# Reshaping a minibinder for a MoaD/ThiS family protein

The starting design is a 72-residue minibinder that lays two helices against its target, a MoaD/ThiS family protein from a candidate division NC10 bacterium. Every structure and binding outcome here is computed, not measured.

Target: MEVHLTATLRRFLPPGTPGDHVRLDVSPGTTVGQVVHSLRVPDDLERLTVVNGRDAGPDHVLSDGDVLSLFPPLAGG

Starting design: SMSEETGTGMIAIYNKLITAIELRLKALERGGADGEDPEYKQLEDDRKEYKEFRKDYKEALKKKRAERLAQN

Structure prediction before any mutation:
């Protein structure tokens, strides 16, 4: 699967990552919250979470080939 | 490869984000902000990034639709 980190969230990409996303292998049953945690994005940091072009919560179960995108809050928070 | 549904959804997401940024920039401008204001500068950078990503999804969606039509 792919995880895209945008704007100020790009700082959570692994060092030396070319481009704007990272490919991850996930086990069956892995959730959005688990992936975000594994990238060391703080749990209390506000973000918009989108899977395959649709808003998704932290309990959303991911599948192979999914595209997860993270966006910072727009209006400051 | 990206599905047409994913491409359409991502473009809609970026449209909403870009519109919201543009509204915030106008509000900051009415308050006297410009490119030296850190929030204004960050929003300009974010808008540029999101427009580039939206362009990429539009190009990918156009290519996907052309491939589907060529198969029919």
């Amino acid at each position: 699967m792919e995880v895209h980190l945008t704007a100020t969230l790009r700082r959570f990409l692994p060092p030396g990552t070319p481009g704007d996303h990272v490919r991850l292998d996930v086990s069956p049953g892995t959730t959005v919250g688990q992936v975000v945690h594994s990238l060391r994005v703080p749990d209390d940091l506000e973000r918009l979470t989108v899977v395959n072009g649709r808003d998704a919560g932290p309990d959303h179960v991911l599948s192979d080939g999914d595209v997860l995108s993270l966006f910072p809050p727009l209006a400051g928070g | 490869s990206m599905s047409e549904e994913t491409g359409t959804g991502m473009i809609a997401i970026y449209n909403k984000l870009i519109t919201a940024i543009e509204l915030r920039l106008k509000a900051l401008e009415r308050g006297g902000a410009d490119g030296e204001d850190p929030e204004y500068k960050q929003l300009e950078d974010d808008r540029k990034e999101y427009k580039e990503f939206r362009k990429d999804y539009k190009e990918a969606l156009k290519k996907k639709r052309a491939e589907r039509l060529a198969q029919n």

On binder helix 1, I13, Y14 and L17 gather around target F71, A20 and I21 rest on target L74, and E5 forms a salt bridge with target R54. On helix 2, Y50 hydrogen-bonds to target T6 and lies against A7 and F71, while E49 engages target R10 and the backbone of A7. Each variant changes the binder's best version so far, called the baseline.

## 1. I13E, A20V, Q42L

This set of changes is predicted to underperform the baseline by a wide margin, and no reliable pose emerges. Binder I13 had covered target V50 and F71, with A20 on target L74 and Q42 on target T8. Burying glutamate in a hydrophobic patch is a plausible culprit, though the three effects cannot be separated.

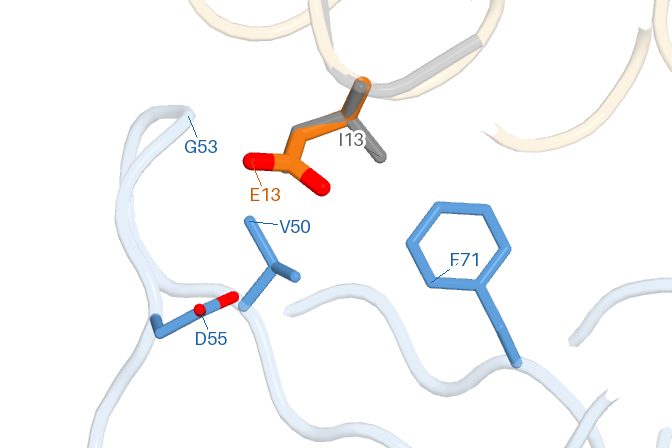
I13E is shown with target V50, G53, D55 and F71, the old side chain in gray, the new in orange and target residues in blue. These views use one predicted model apiece and draw its polar contacts as dashes; the text follows the consensus of the predictions, so the two can differ.

## 2. Y14E, Q42N, D46S

This variant may well bind far less tightly than the baseline, and its modelled placement is uncertain. Binder Y14 had leaned on target F71, Q42 had met target T8, and D46 had grazed target A7. Trading an aromatic ring for a charge beside F71 could explain the loss, but the other changes may contribute.

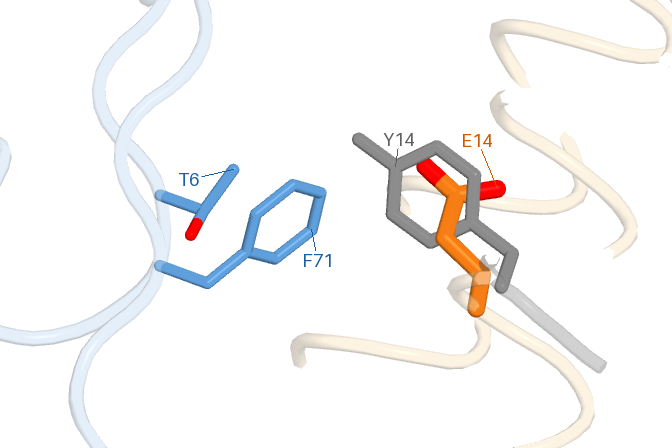
Y14E is shown with target T6 and F71.

## 3. Q42M

Versus the baseline, Q42M is predicted to be the weaker binder. Glutamine sits against target T8, whereas methionine only brushes it, so the greasier side chain apparently fits this small, polar neighbour less well.

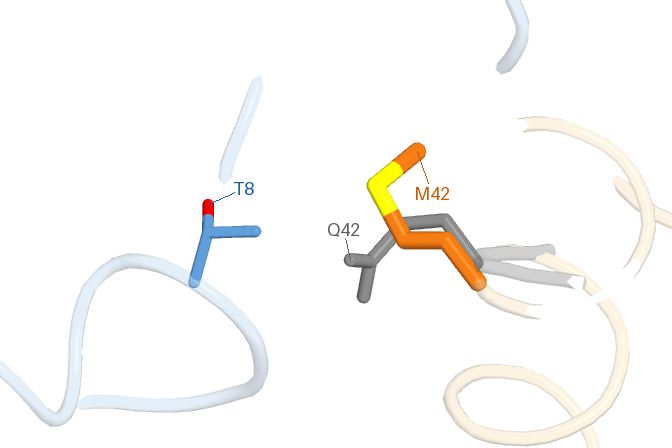
Q42M appears beside target T8.

## 4. D46T

As far as predicted binding goes, D46T is beneficial, and it joins the baseline. Aspartate hardly reaches target A7, but threonine settles against it. Its methyl group probably suits alanine better than a carboxylate does.

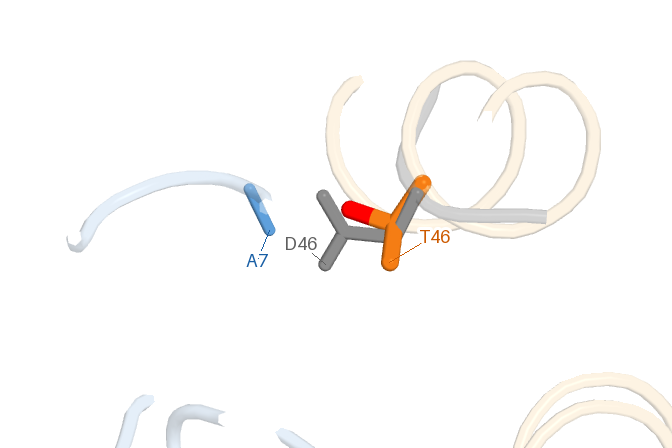
D46T appears beside target A7.

## 5. L17E, I21Q, Y50R

These changes leave computed binding far below the baseline, with no dependable pose. Binder L17 and I21 had covered target F71 and L74, respectively, while Y50 had contacted target T6, A7 and F71. Charged and polar replacements likely undo much of this hydrophobic core.

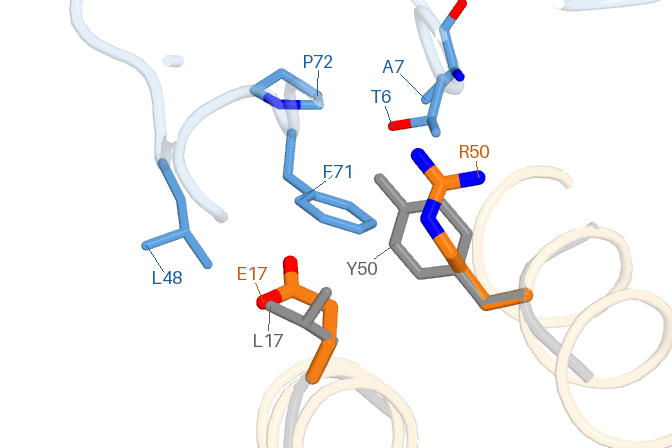
Y50R and L17E, laid onto the earlier design's pose, are shown with target T6, A7, L48, F71 and P72.

## 6. L17Y, A20L, Q42N

Taken together, these changes are expected to bind the target far less tightly than the baseline does. Binder Y17 keeps target F71 and adds L48 and L74, binder L20 still meets L74, and binder N42 largely lets go of target T8. The contacts do not explain so large a drop, though crowding by the two bigger residues is possible.

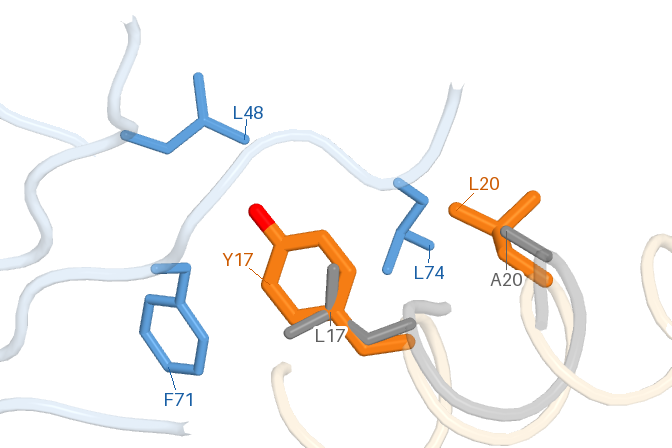
L17Y and A20L are shown with target L48, F71 and L74.

## 7. E5F, Y14H, Q42E

Versus the baseline, this variant is modelled as much the weaker binder and finds no convincing pose. Binder E5 had lightly touched target R54, with Y14 on target F71 and Q42 on target T8. Histidine may cover F71 less well, but the two charge changes could matter too.

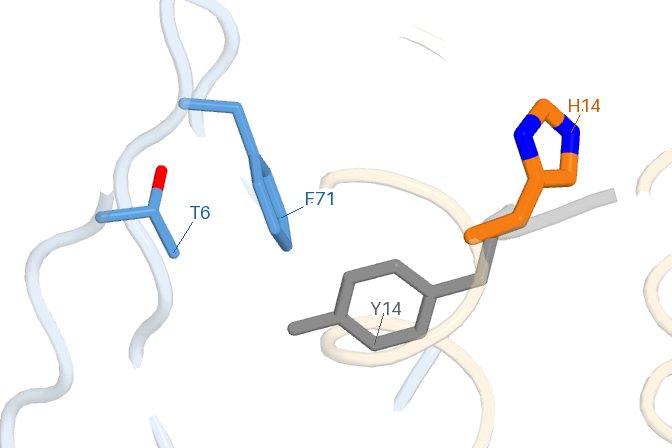
Y14H is shown with target T6 and F71.

## 8. T46L

For predicted binding, T46L is detrimental. Threonine's snug contact with target A7 gives way to glancing ones with A7 and L74. Binder E49 also loses its hydrogen bond to A7, and binder Y50 its packing there, suggesting that leucine is too bulky and displaces its neighbours.

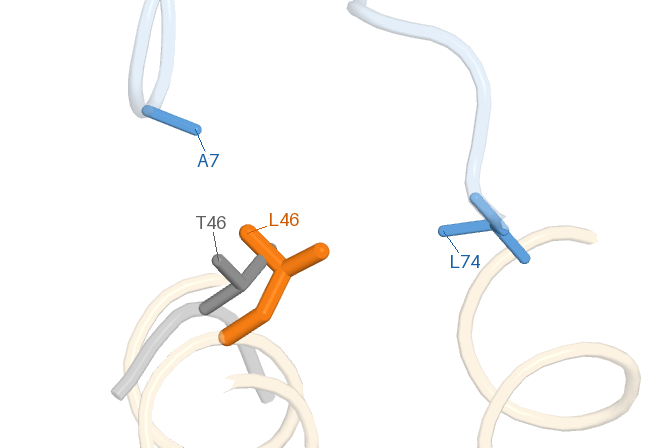
T46L appears with target A7 and L74.

## 9. A20Q

A20Q roughly matches the baseline in computed binding and is not kept. Alanine rests on target L74, while glutamine only skims it, so this contact seems dispensable.

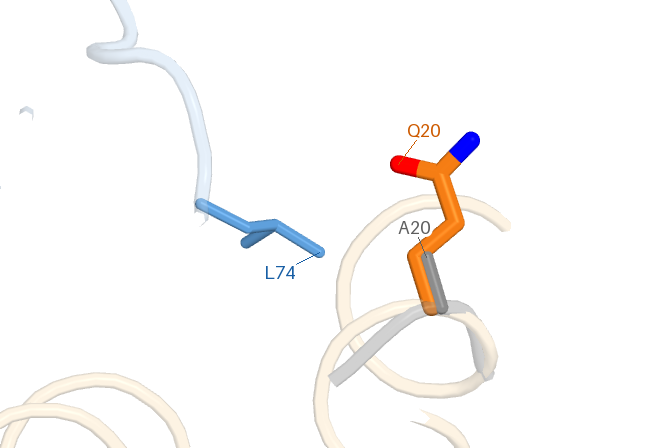
A20Q appears beside target L74.

## 10. K16M

Taken alone, K16M is expected to bind about as tightly as the baseline, which stays unchanged. Lysine has no lasting target contact, and methionine's faint touch on target L48 appears too slight to matter.

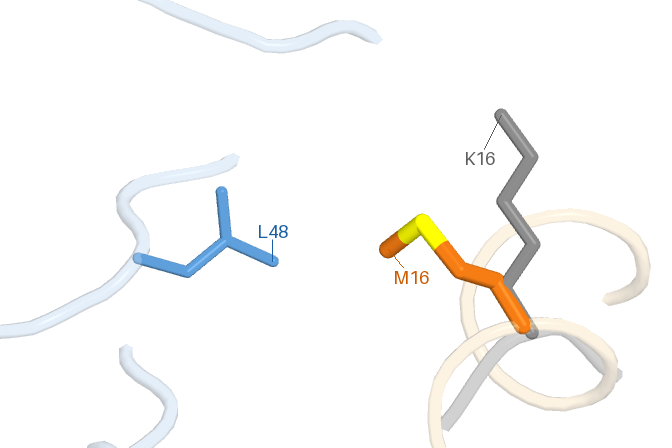
K16M appears beside target L48.

## 11. R24E, E49D, F53L

Against the baseline, this variant is the weaker binder in the prediction. Binder position 24 loosens on target A75, and position 53 on target D20. Binder D49 keeps the salt bridge to target R10 but loses the hydrogen bond to A7, perhaps because aspartate is shorter. Binder Y50 also stops packing against target T6. No single change can take the blame.

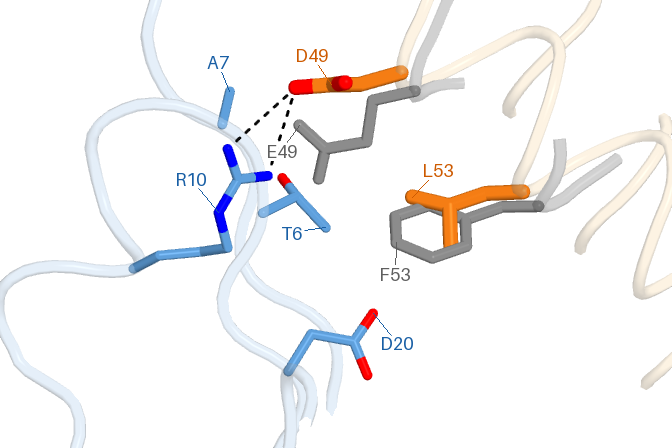
E49D and F53L are shown with target T6, A7, R10 and D20.

## 12. E59A

As far as modelled binding goes, E59A is neutral, and it is not carried forward. Neither side chain at this helix 2 position makes steady contact with the target.

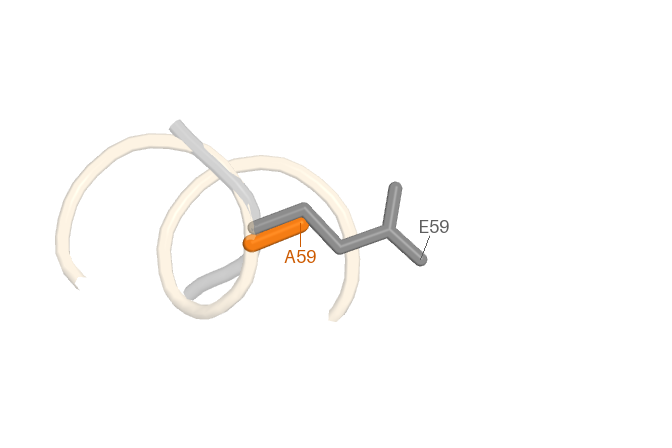
E59A is shown with no target residue close enough to draw.

## 13. E5I

E5I is predicted to underperform the baseline badly, leaving no trustworthy pose. Binder E5 forms a salt bridge with target R54 in the starting design but only grazes it in the baseline, so direct contact hardly explains the size of the loss. Its negative charge may help orient helix 1.

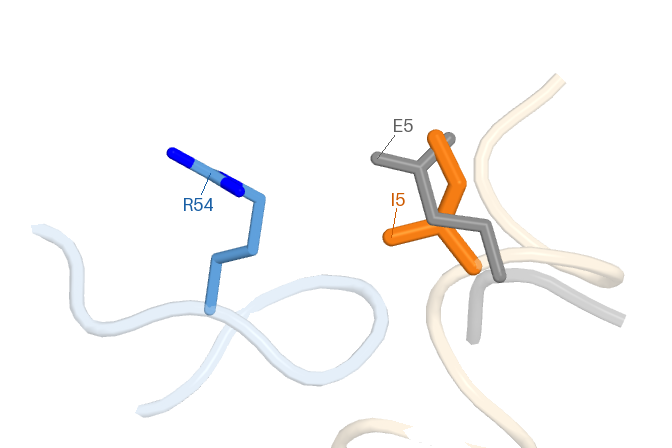
E5I, laid onto the earlier design's pose, is shown with target R54.

## 14. A12R, E39Q, F53N

By the computation, this variant may well bind more tightly than the baseline, and all three changes are kept. Binder position 12 still has no steady partner, position 39 still brushes target A75 and G76, and N53 touches target D20 less than phenylalanine did. Elsewhere, binder L43 gains contact with target L74. That packing may help, as may a polar neighbour for D20, but no change is tested alone.

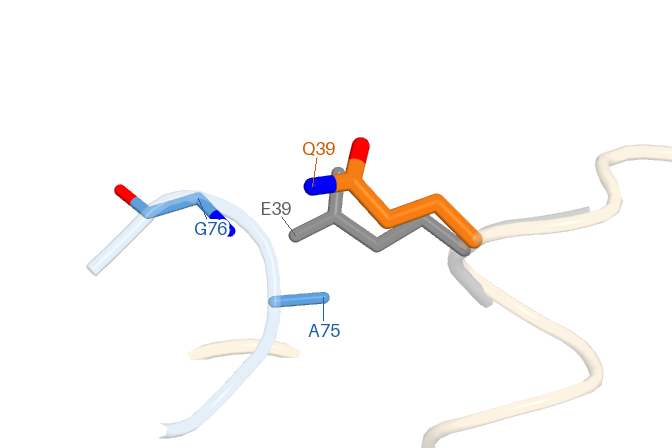
E39Q appears with target A75 and G76.

## 15. Q39Y

Versus the baseline, Q39Y is predicted to be about as good a binder, so glutamine stays. Tyrosine swaps light contacts with target A75 and G76 for a hydrogen bond to the backbone of L74, while binder L43 loses its hold on that same residue. Gain and loss may cancel.

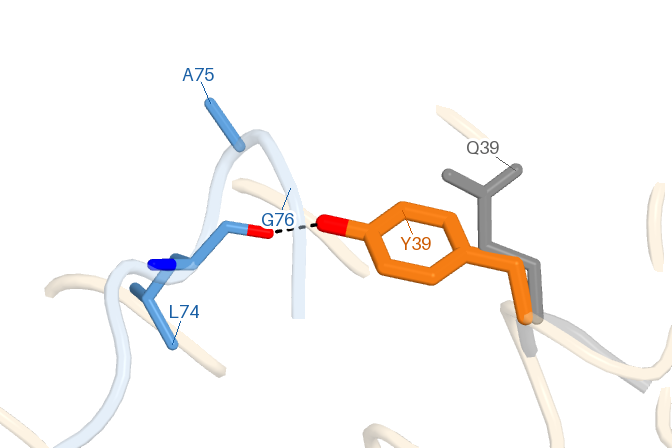
Q39Y appears with target L74, A75 and G76.

## 16. I13V, E52Q, Y57F

For predicted binding, this combination is beneficial, and it becomes the baseline. Binder V13 retains target V50 and F71 and adds G53. Binder position 52 remains out of steady contact, while F57 newly brushes target H4 and V67.

Elsewhere, binder T6 gains packing against target V67 but loses a hydrogen bond to the backbone of N52, and binder Q42 and T46 ease off target T8 and A7. The smaller valine may let the helices resettle, though credit belongs to the whole set.

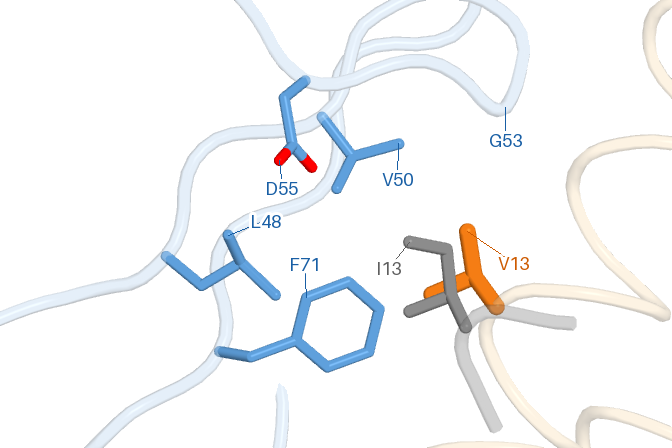
I13V is shown with target L48, V50, G53, D55 and F71.

## What this target wants from a binder

Variant 16 is the best overall, carrying A12R, I13V, E39Q, D46T, E52Q, F53N and Y57F. It is predicted to bind far better than the starting design, with a confidently modelled interface.

Final design: SMSEETGTGMIRVYNKLITAIELRLKALERGGADGEDPQYKQLEDTRKEYKQNRKDFKEALKKKRAERLAQN

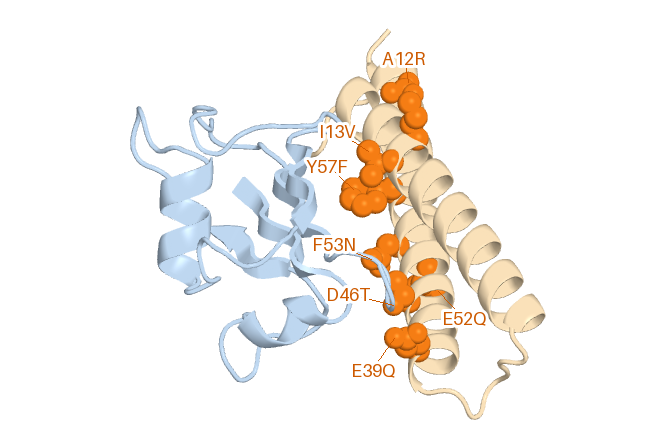
The final complex shows the target in pale blue and the binder in pale orange, with side chains that differ from the start as orange spheres.

The predictions favor hydrophobic cover for target V50, F71 and L74, supplied by aliphatic side chains at binder positions 13, 17, 21 and 43 and tyrosines at 14 and 50. Polar contacts surround this core: binder E5 pairs with target R54, and binder E49, Y50 and N53 hydrogen-bond to the target's A7 backbone, T6 and D20, respectively. Binder E49 ends up near the like-charged target D20, a possible weak spot.

Single changes favor glutamate over isoleucine at binder position 5, glutamine over methionine at 42, and threonine over aspartate or leucine at 46. Positions 16, 20, 39 and 59 tolerate the changes tried there alone. Less certainly, since the evidence comes from combined changes, the predictions argue against charges facing target F71, added bulk at binder positions 17 and 20 together, and a shorter side chain at 49.